User: The target is a DUF3307 domain-containing protein from Actinomycetes, possibly just one domain of it: MTGAAVFAAVLGTYLVAHQVGDYWVQTDHQAQTKGRPGWSGRWACTKHVATYTLTLALCLATVDWWLGMPVQPAWAAAGLTVSAVTHYWADRRATLAWLADLLGSGGFYRAGTGLATGAAHLDQSWHWLWLGIAALITTGP

The starting binder is a nanobody, numbered sequentially along its chain: QLQLVESGGGLVQAGGSMRLSCAASRNIFGYKLGWHRQAPGKQRELVAKIAPRVITYADSVKGRFTISRDNTKNTVYLQMNSLKVEDTAVYYCAATLFFGLPSYWGQGTQVTVSS

Predicted structure:
């Protein structure tokens, strides 16, 4: 299996697992609490990132098994760790808002209402970016 | 623990054929199975691997070697055709589950190809 094909399979796996982890596994309480200051926010965010990362790991293990991919455990652990850290960072919300302000997108971040917000778009695009980087890391050498 | 025992090795003339067998002590369903070889003075290299969906061969053996499995007999095979002197090595059977873990190895069988 070529390096490009392995990367594509890992990336596709992570993107599918991301949808499951963020939209099906994450509870309403986690989604509403994870960005709040204090230990209730930190704990909710930690629980979400843990179940999200487990979802990524289980999907990756299944696809690795099914296709006989040359994914090494150390590189998989490194990629999943990068995903977990960057996911936690953005889901604390003040962090992502600060970055949007720094980069000149603060107005977009605050635009919209309900489910159609700039904050949601920047949040999801951030997670996709780091899943791409995690897939590069996971496929290693 | 899964135990693997290779058989079928020996001496063969270049251009000849040989079939290696690897008998497993337990059901091999669900395992990724493979053959590796180690020539004198060289590192062990992958020869062939069979996963549920995909079979992989080393470039040096493509078109000459065929890996297969028989889950009812808990056995994996390596059919080696058009053998070359450079195929001379100890051949090892291997079984793995996820990310190469856990990994189980046989004791190896010698294959010698004479010119």
């Amino acid at each position: 299996m070529t390096g490009a094909a392995v990367f594509a399979a890992v990336l596709g796996t992570y993107l599918v697992a991301h949808q499951v982890g963020d939209y099906w596994v994450q509870t309403d309480h986690q989604a509403q609490t994870k960005g709040r200051p204090g230990w209730s926010g930190r704990w909710a965010c930690t629980k979400h990132v843990a179940t999200y990362t487990l979802t990524l790991a289980l999907c990756l293990a299944t696809v690795d098994w099914w296709l006989g991919m040359p994914v090494q455990p150390a590189w998989a652990a490194a990629g999943l760790t990068v995903s977990a850290v960057t996911h936690y960072w953005a889901d604390r919300r003040a962090t992502l808002a600060w970055l949007a302000d720094l980069l000149g997108s603060g107005g977009f971040y605050r635009a919209g209402t309900g489910l159609a917000t700039g904050a949601a778009h920047l949040d999801q695009s951030w997670h996709w970016l780091w899943l791409g980087i995690a897939a590069l890391i996971t496929t290693g050498p | 623990q899964l135990q693997l025992v290779e058989s079928g090795g020996g001496l063969v003339q270049a251009g000849g054929s040989m079939r290696l067998s690897c008998a497993a002590s337990r059901n091999i369903f669900g395992y990724k199975l493979g053959w590796h070889r180690q020539a004198p003075g060289k590192q062990r290299e992958l020869v062939a691997k069979i996963a549920p969906r995909v079979i992989t061969y080393a470039d040096s053996v493509k078109g000459r070697f065929t890996i297969s499995r028989d889950n009812t007999k808990n056995t994996v095979y390596l059919q080696m055709n058009s053998l070359k002197v450079e195929d001379t090595a100890v051949y090892y059977c291997a079984a793995t589950l996820f990310f190469g873990l856990p990994s189980y190895w046989g004791q190896g069988t010698q294959v010698t190809v004479s010119s």

How does it sit on the target?

Expert: The complexes are modeled, so every structure and binding outcome here is a prediction, not a measurement. The nanobody covers the end of a target helix and the loop after it. In CDR1, the G30 backbone hydrogen-bonds to target W65, and K32 forms a salt bridge with target D64. In CDR2, K49, P52, R53 and V54 line the target from W65 to G68. In CDR3, F98, F99 and L101 cover a largely hydrophobic patch including target L60, A61, V71 and P73.

User: What does K49L do to this nanobody?

Expert: K49L is predicted to diminish binding. The lysine hydrogen-bonds to the backbone of target G68, which a leucine side chain cannot do. That may be why the variant has no reliable placement.

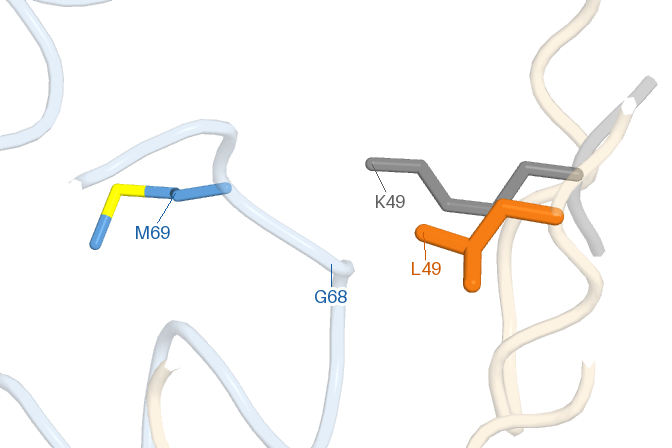
K49L beside target G68 and M69, with the old side chain gray, the new one orange and target residues blue. Dashes in these pictures mark polar contacts in a single prediction; the discussion ignores those that don't recur across predictions.

User: And V54G?

Expert: Predicted binding is weaker with V54G. Valine rests against target L67, and glycine has no side chain to offer it. The model finds no convincing fit.

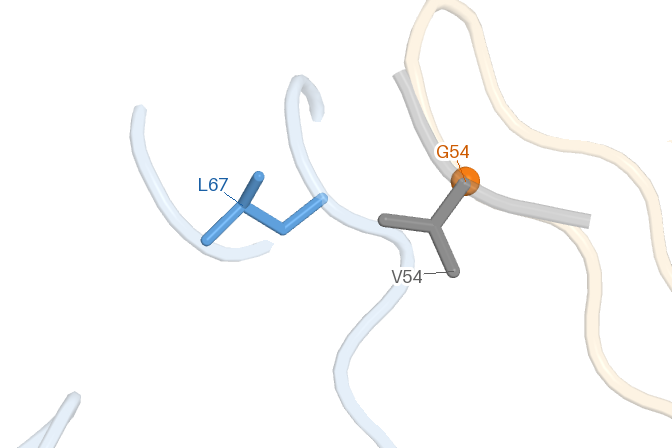
V54G beside target L67.

User: What about A51H?

Expert: A51H is a predicted loss, so the starting design remains the current lead. Alanine only grazes target W65 through G68. Histidine may be too bulky here, though its position is uncertain.

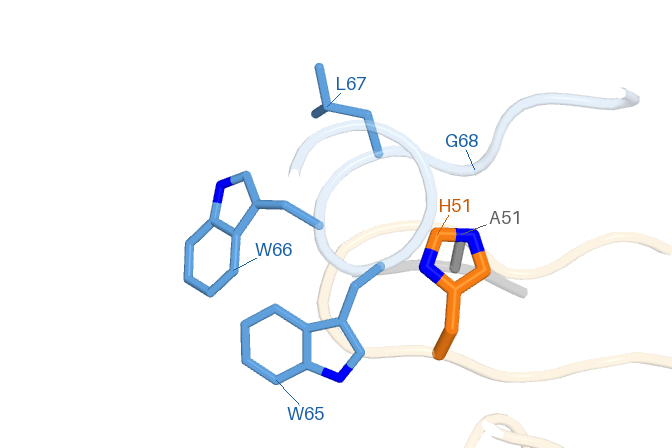
A51H with target W65, W66, L67 and G68.

User: How does V54T/F99L fare?

Expert: V54T/F99L is expected to enhance affinity and becomes the current lead. Threonine keeps valine's contact with target L67 and adds a hydrogen bond to its backbone. L99 loses target P73 but still meets L60, A61, D64 and V71, and keeps the backbone bond to D64. This step cannot apportion credit between the mutations.

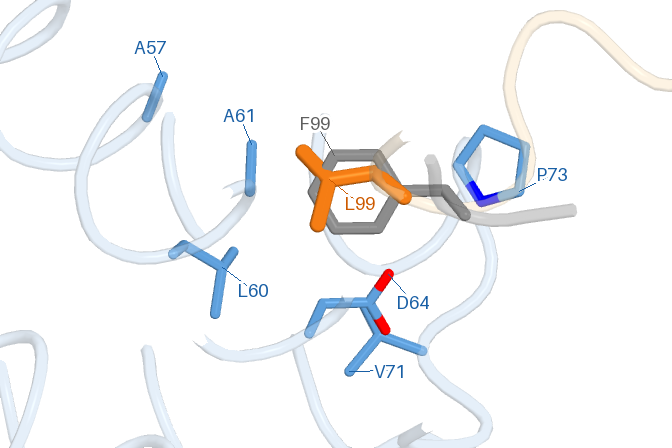
F99L among target A57, L60, A61, D64, V71 and P73.

User: What if K49N/L101F is added?

Expert: K49N/L101F is far less likely to bind, by the model. In the current lead, K49 bonds to target G68 and L101 touches target P73. Asparagine may be too short or phenylalanine too large, but no trustworthy complex emerges to tell.

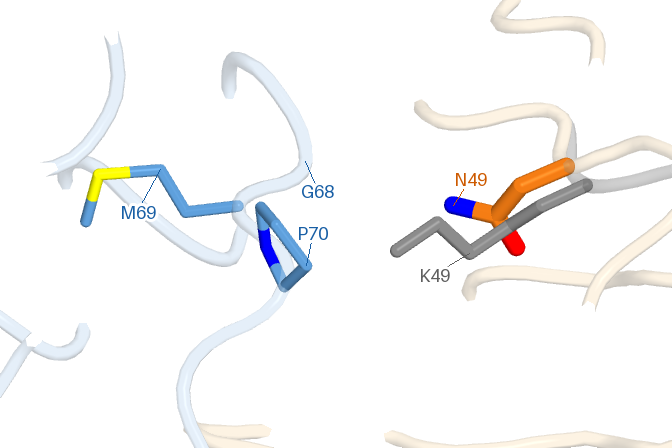
K49N near target G68, M69 and P70.

User: What happens with G30Y?

Expert: G30Y leaves predicted binding about the same and is not kept. Tyrosine lies against target W65, while binder F29 gains contact with W65 and takes over glycine's backbone hydrogen bond. The loop seems to make an even trade.

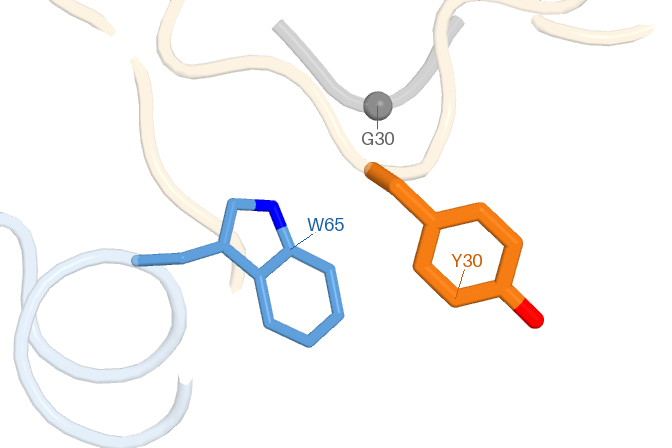
G30Y beside target W65.

User: And L99N/L101V?

Expert: L99N/L101V brings a large predicted loss, with no settled binding position. The leucines cover the target patch from L60 to P73. Polar asparagine probably suits that greasy surface poorly, although the shorter valine may also contribute.

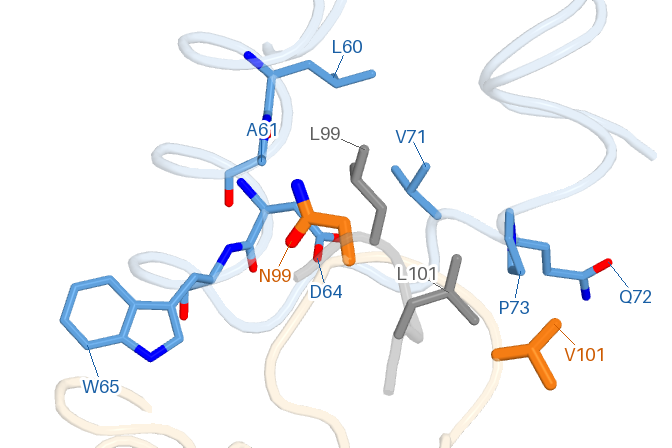
L99N/L101V laid onto the earlier design's pose, with target residues including L60, D64, V71 and P73.

User: How about P52N/L101Q?

Expert: Predicted binding is much weaker for P52N/L101Q. P52 nestles against target W65 and W66, and L101 against target P73. Making both polar plausibly spoils these hydrophobic contacts, but the variant cannot be placed reliably.

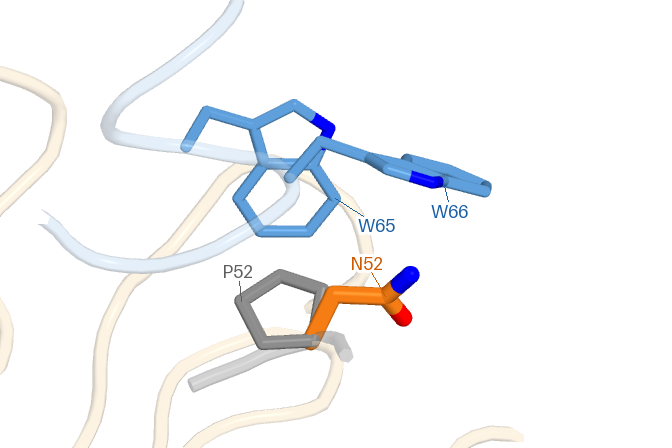
P52N beside target W65 and W66.

User: What does T54G do?

Expert: T54G is expected to reduce affinity sharply, and the docking becomes uncertain. Threonine both touches and hydrogen-bonds to target L67. As with V54G, the result suggests that this position needs a side chain against that leucine.

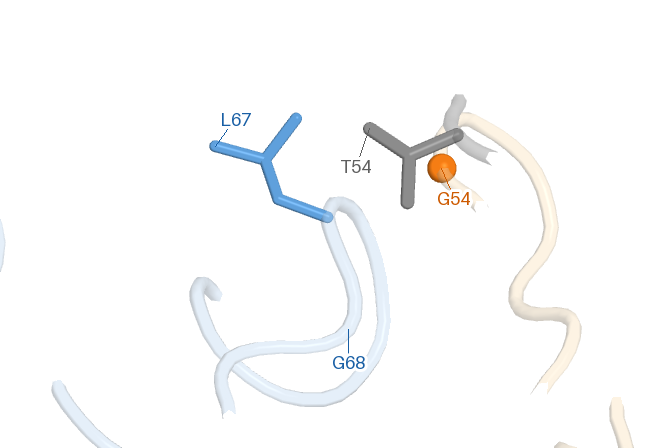
T54G near target L67 and G68.

User: And R53T?

Expert: R53T is predicted to boost binding and joins the current lead. Threonine preserves arginine's contact with target W66 and the bond between their backbones, then adds a hydrogen bond to the W66 backbone. Its short, hydroxyl-bearing side chain appears to suit this helix end.

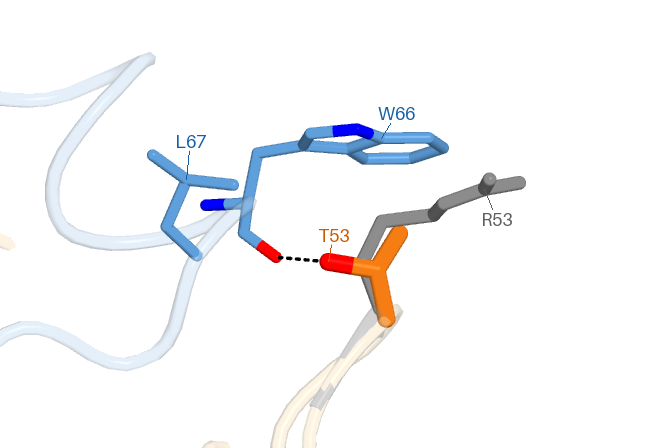
R53T beside target W66 and L67.

User: What comes of G100H?

Expert: G100H is a large predicted loss, leaving no dependable arrangement. Glycine only brushes target D64, V71 and P73. Histidine may crowd them, or hinder a bend that flexible glycine allows.

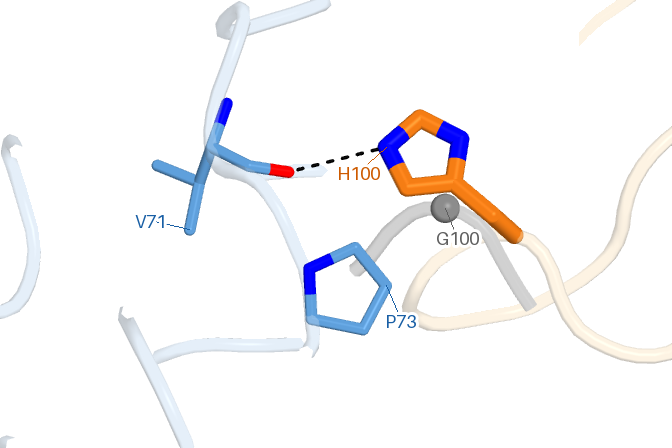
G100H near target V71 and P73.

User: How does K32F/P52I compare?

Expert: By the model, K32F/P52I is much less likely to bind. Phenylalanine cannot reproduce lysine's salt bridge with target D64, and isoleucine replaces the proline ring lying against target W65 and W66. Either could matter, and the modeled complex is too uncertain to say.

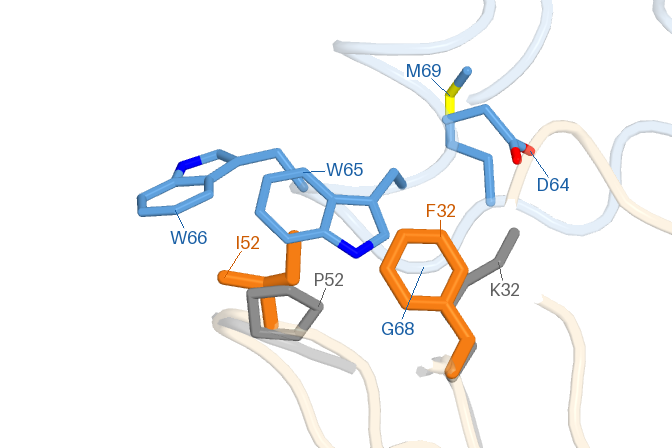
K32F/P52I laid onto the earlier design's pose, with target D64, W65, W66, G68 and M69.

User: What about P102A?

Expert: P102A gives a large predicted gain and is carried into the current lead. Neither residue touches the target steadily. Elsewhere, binder F29 gains contact with target W65, binder Y31 replaces G30 in backbone bonding to W65, and binder K32 reaches target G68. Binder F98 and L101 let go of target W65 and P73, respectively. Removing proline may let CDR3 relax and the nanobody resettle, but the contacts alone do not explain the gain.

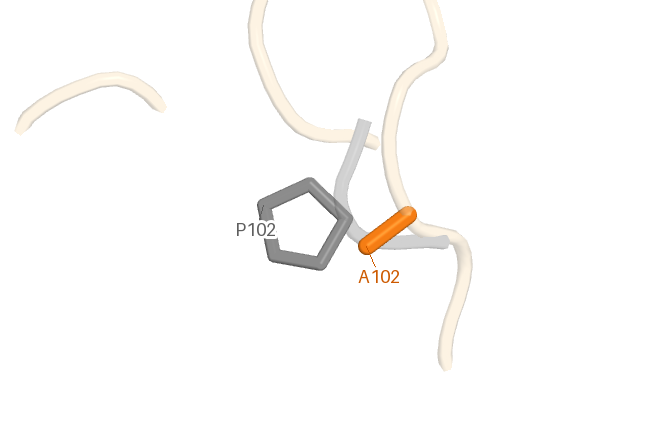
P102A, with no target residue close enough to draw.

User: And G30R/Y31F?

Expert: G30R/Y31F is predicted to diminish binding greatly. Position 30 only skims target W65 before and after, but position 31 loses its backbone bond to W65, and binder K32 loses contact with it too. Since phenylalanine has the same backbone, a loop shift seems likely, caused by either mutation.

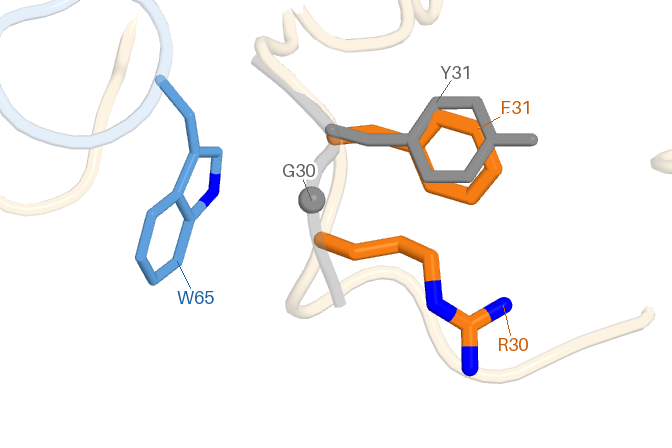
G30R/Y31F beside target W65.

User: What does P52V do?

Expert: Predicted binding is far weaker with P52V. Valine still meets target W65 and W66, yet binder Y31 and K32 lose their hold on W65. Proline's rigidity may help position the neighboring loop, which would also fit the paired steps containing P52N and P52I.

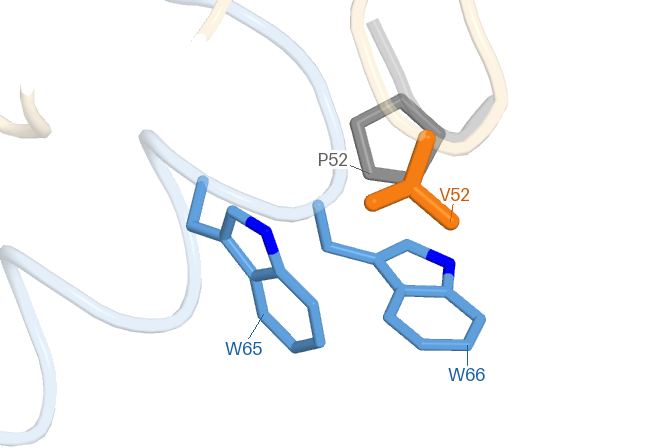
P52V beside target W65 and W66.

User: How about L99F?

Expert: L99F is expected to reduce affinity markedly. Phenylalanine keeps leucine's contacts and even reaches target A76, but binder K32 slips off target W65. This reversal isolates position 99 and favors leucine in the current lead, perhaps because the larger ring tilts the nanobody.

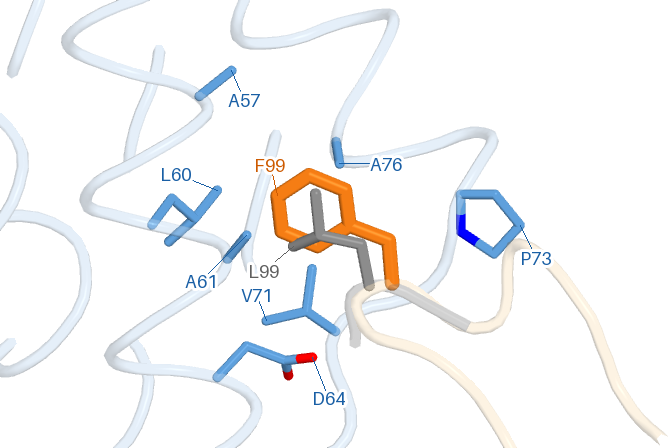
L99F among target residues including L60, A61, D64, V71 and A76.

User: And T53V?

Expert: T53V leaves expected affinity essentially unchanged, so threonine stays. Valine keeps the backbone pairing with target W66 but loses the extra hydrogen bond. New contacts, from valine to target L67 and from binder K32 to target D64, may compensate.

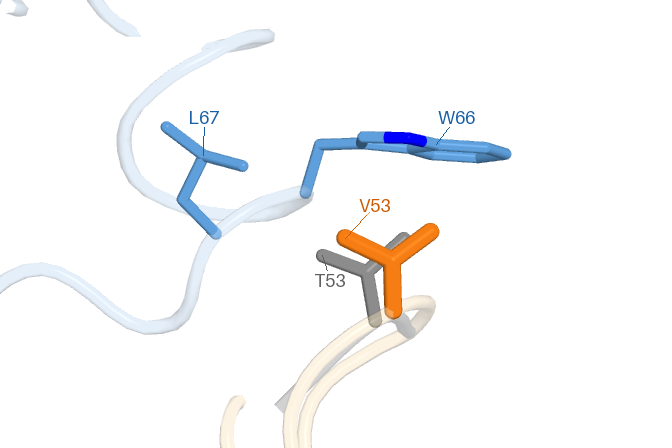
T53V beside target W66 and L67.

User: Which design is best overall?

Expert: The one carrying R53T/V54T/F99L/P102A, with far stronger predicted binding than the start and a confidently modeled interface: QLQLVESGGGLVQAGGSMRLSCAASRNIFGYKLGWHRQAPGKQRELVAKIAPTTITYADSVKGRFTISRDNTKNTVYLQMNSLKVEDTAVYYCAATLFLGLASYWGQGTQVTVSS

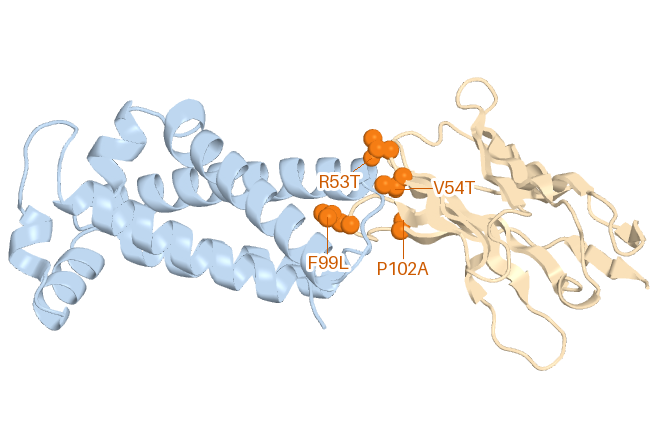
The final complex, with the target pale blue, the binder pale orange and side chains that differ from the start as orange spheres.

User: So what does this target want from a binder?

Expert: The predictions favor hydrophobic cover of the target's helix end, combined with hydrogen bonds to the backbone of target W66 through M69. In CDR1, that means F29 and the Y31 backbone at target W65, with a positive K32 pairing with target D64 and bonding to M69. In CDR2, it means a long donor, K49, reaching target G68, a rigid P52 against the tryptophans, and small branched residues at target W66 and L67: threonine or valine at 53, threonine at 54. In CDR3, it means F98 on target A61, leucine rather than phenylalanine at 99, and alanine rather than proline at 102, away from the contact surface.

The predictions disfavor histidine at the binder's small A51 and G100, glycine at 54, and replacing K49 or P52. Polar residues at 99 or 101, and changes to Y31 or K32, also look unfavorable, though that evidence comes only from paired mutations.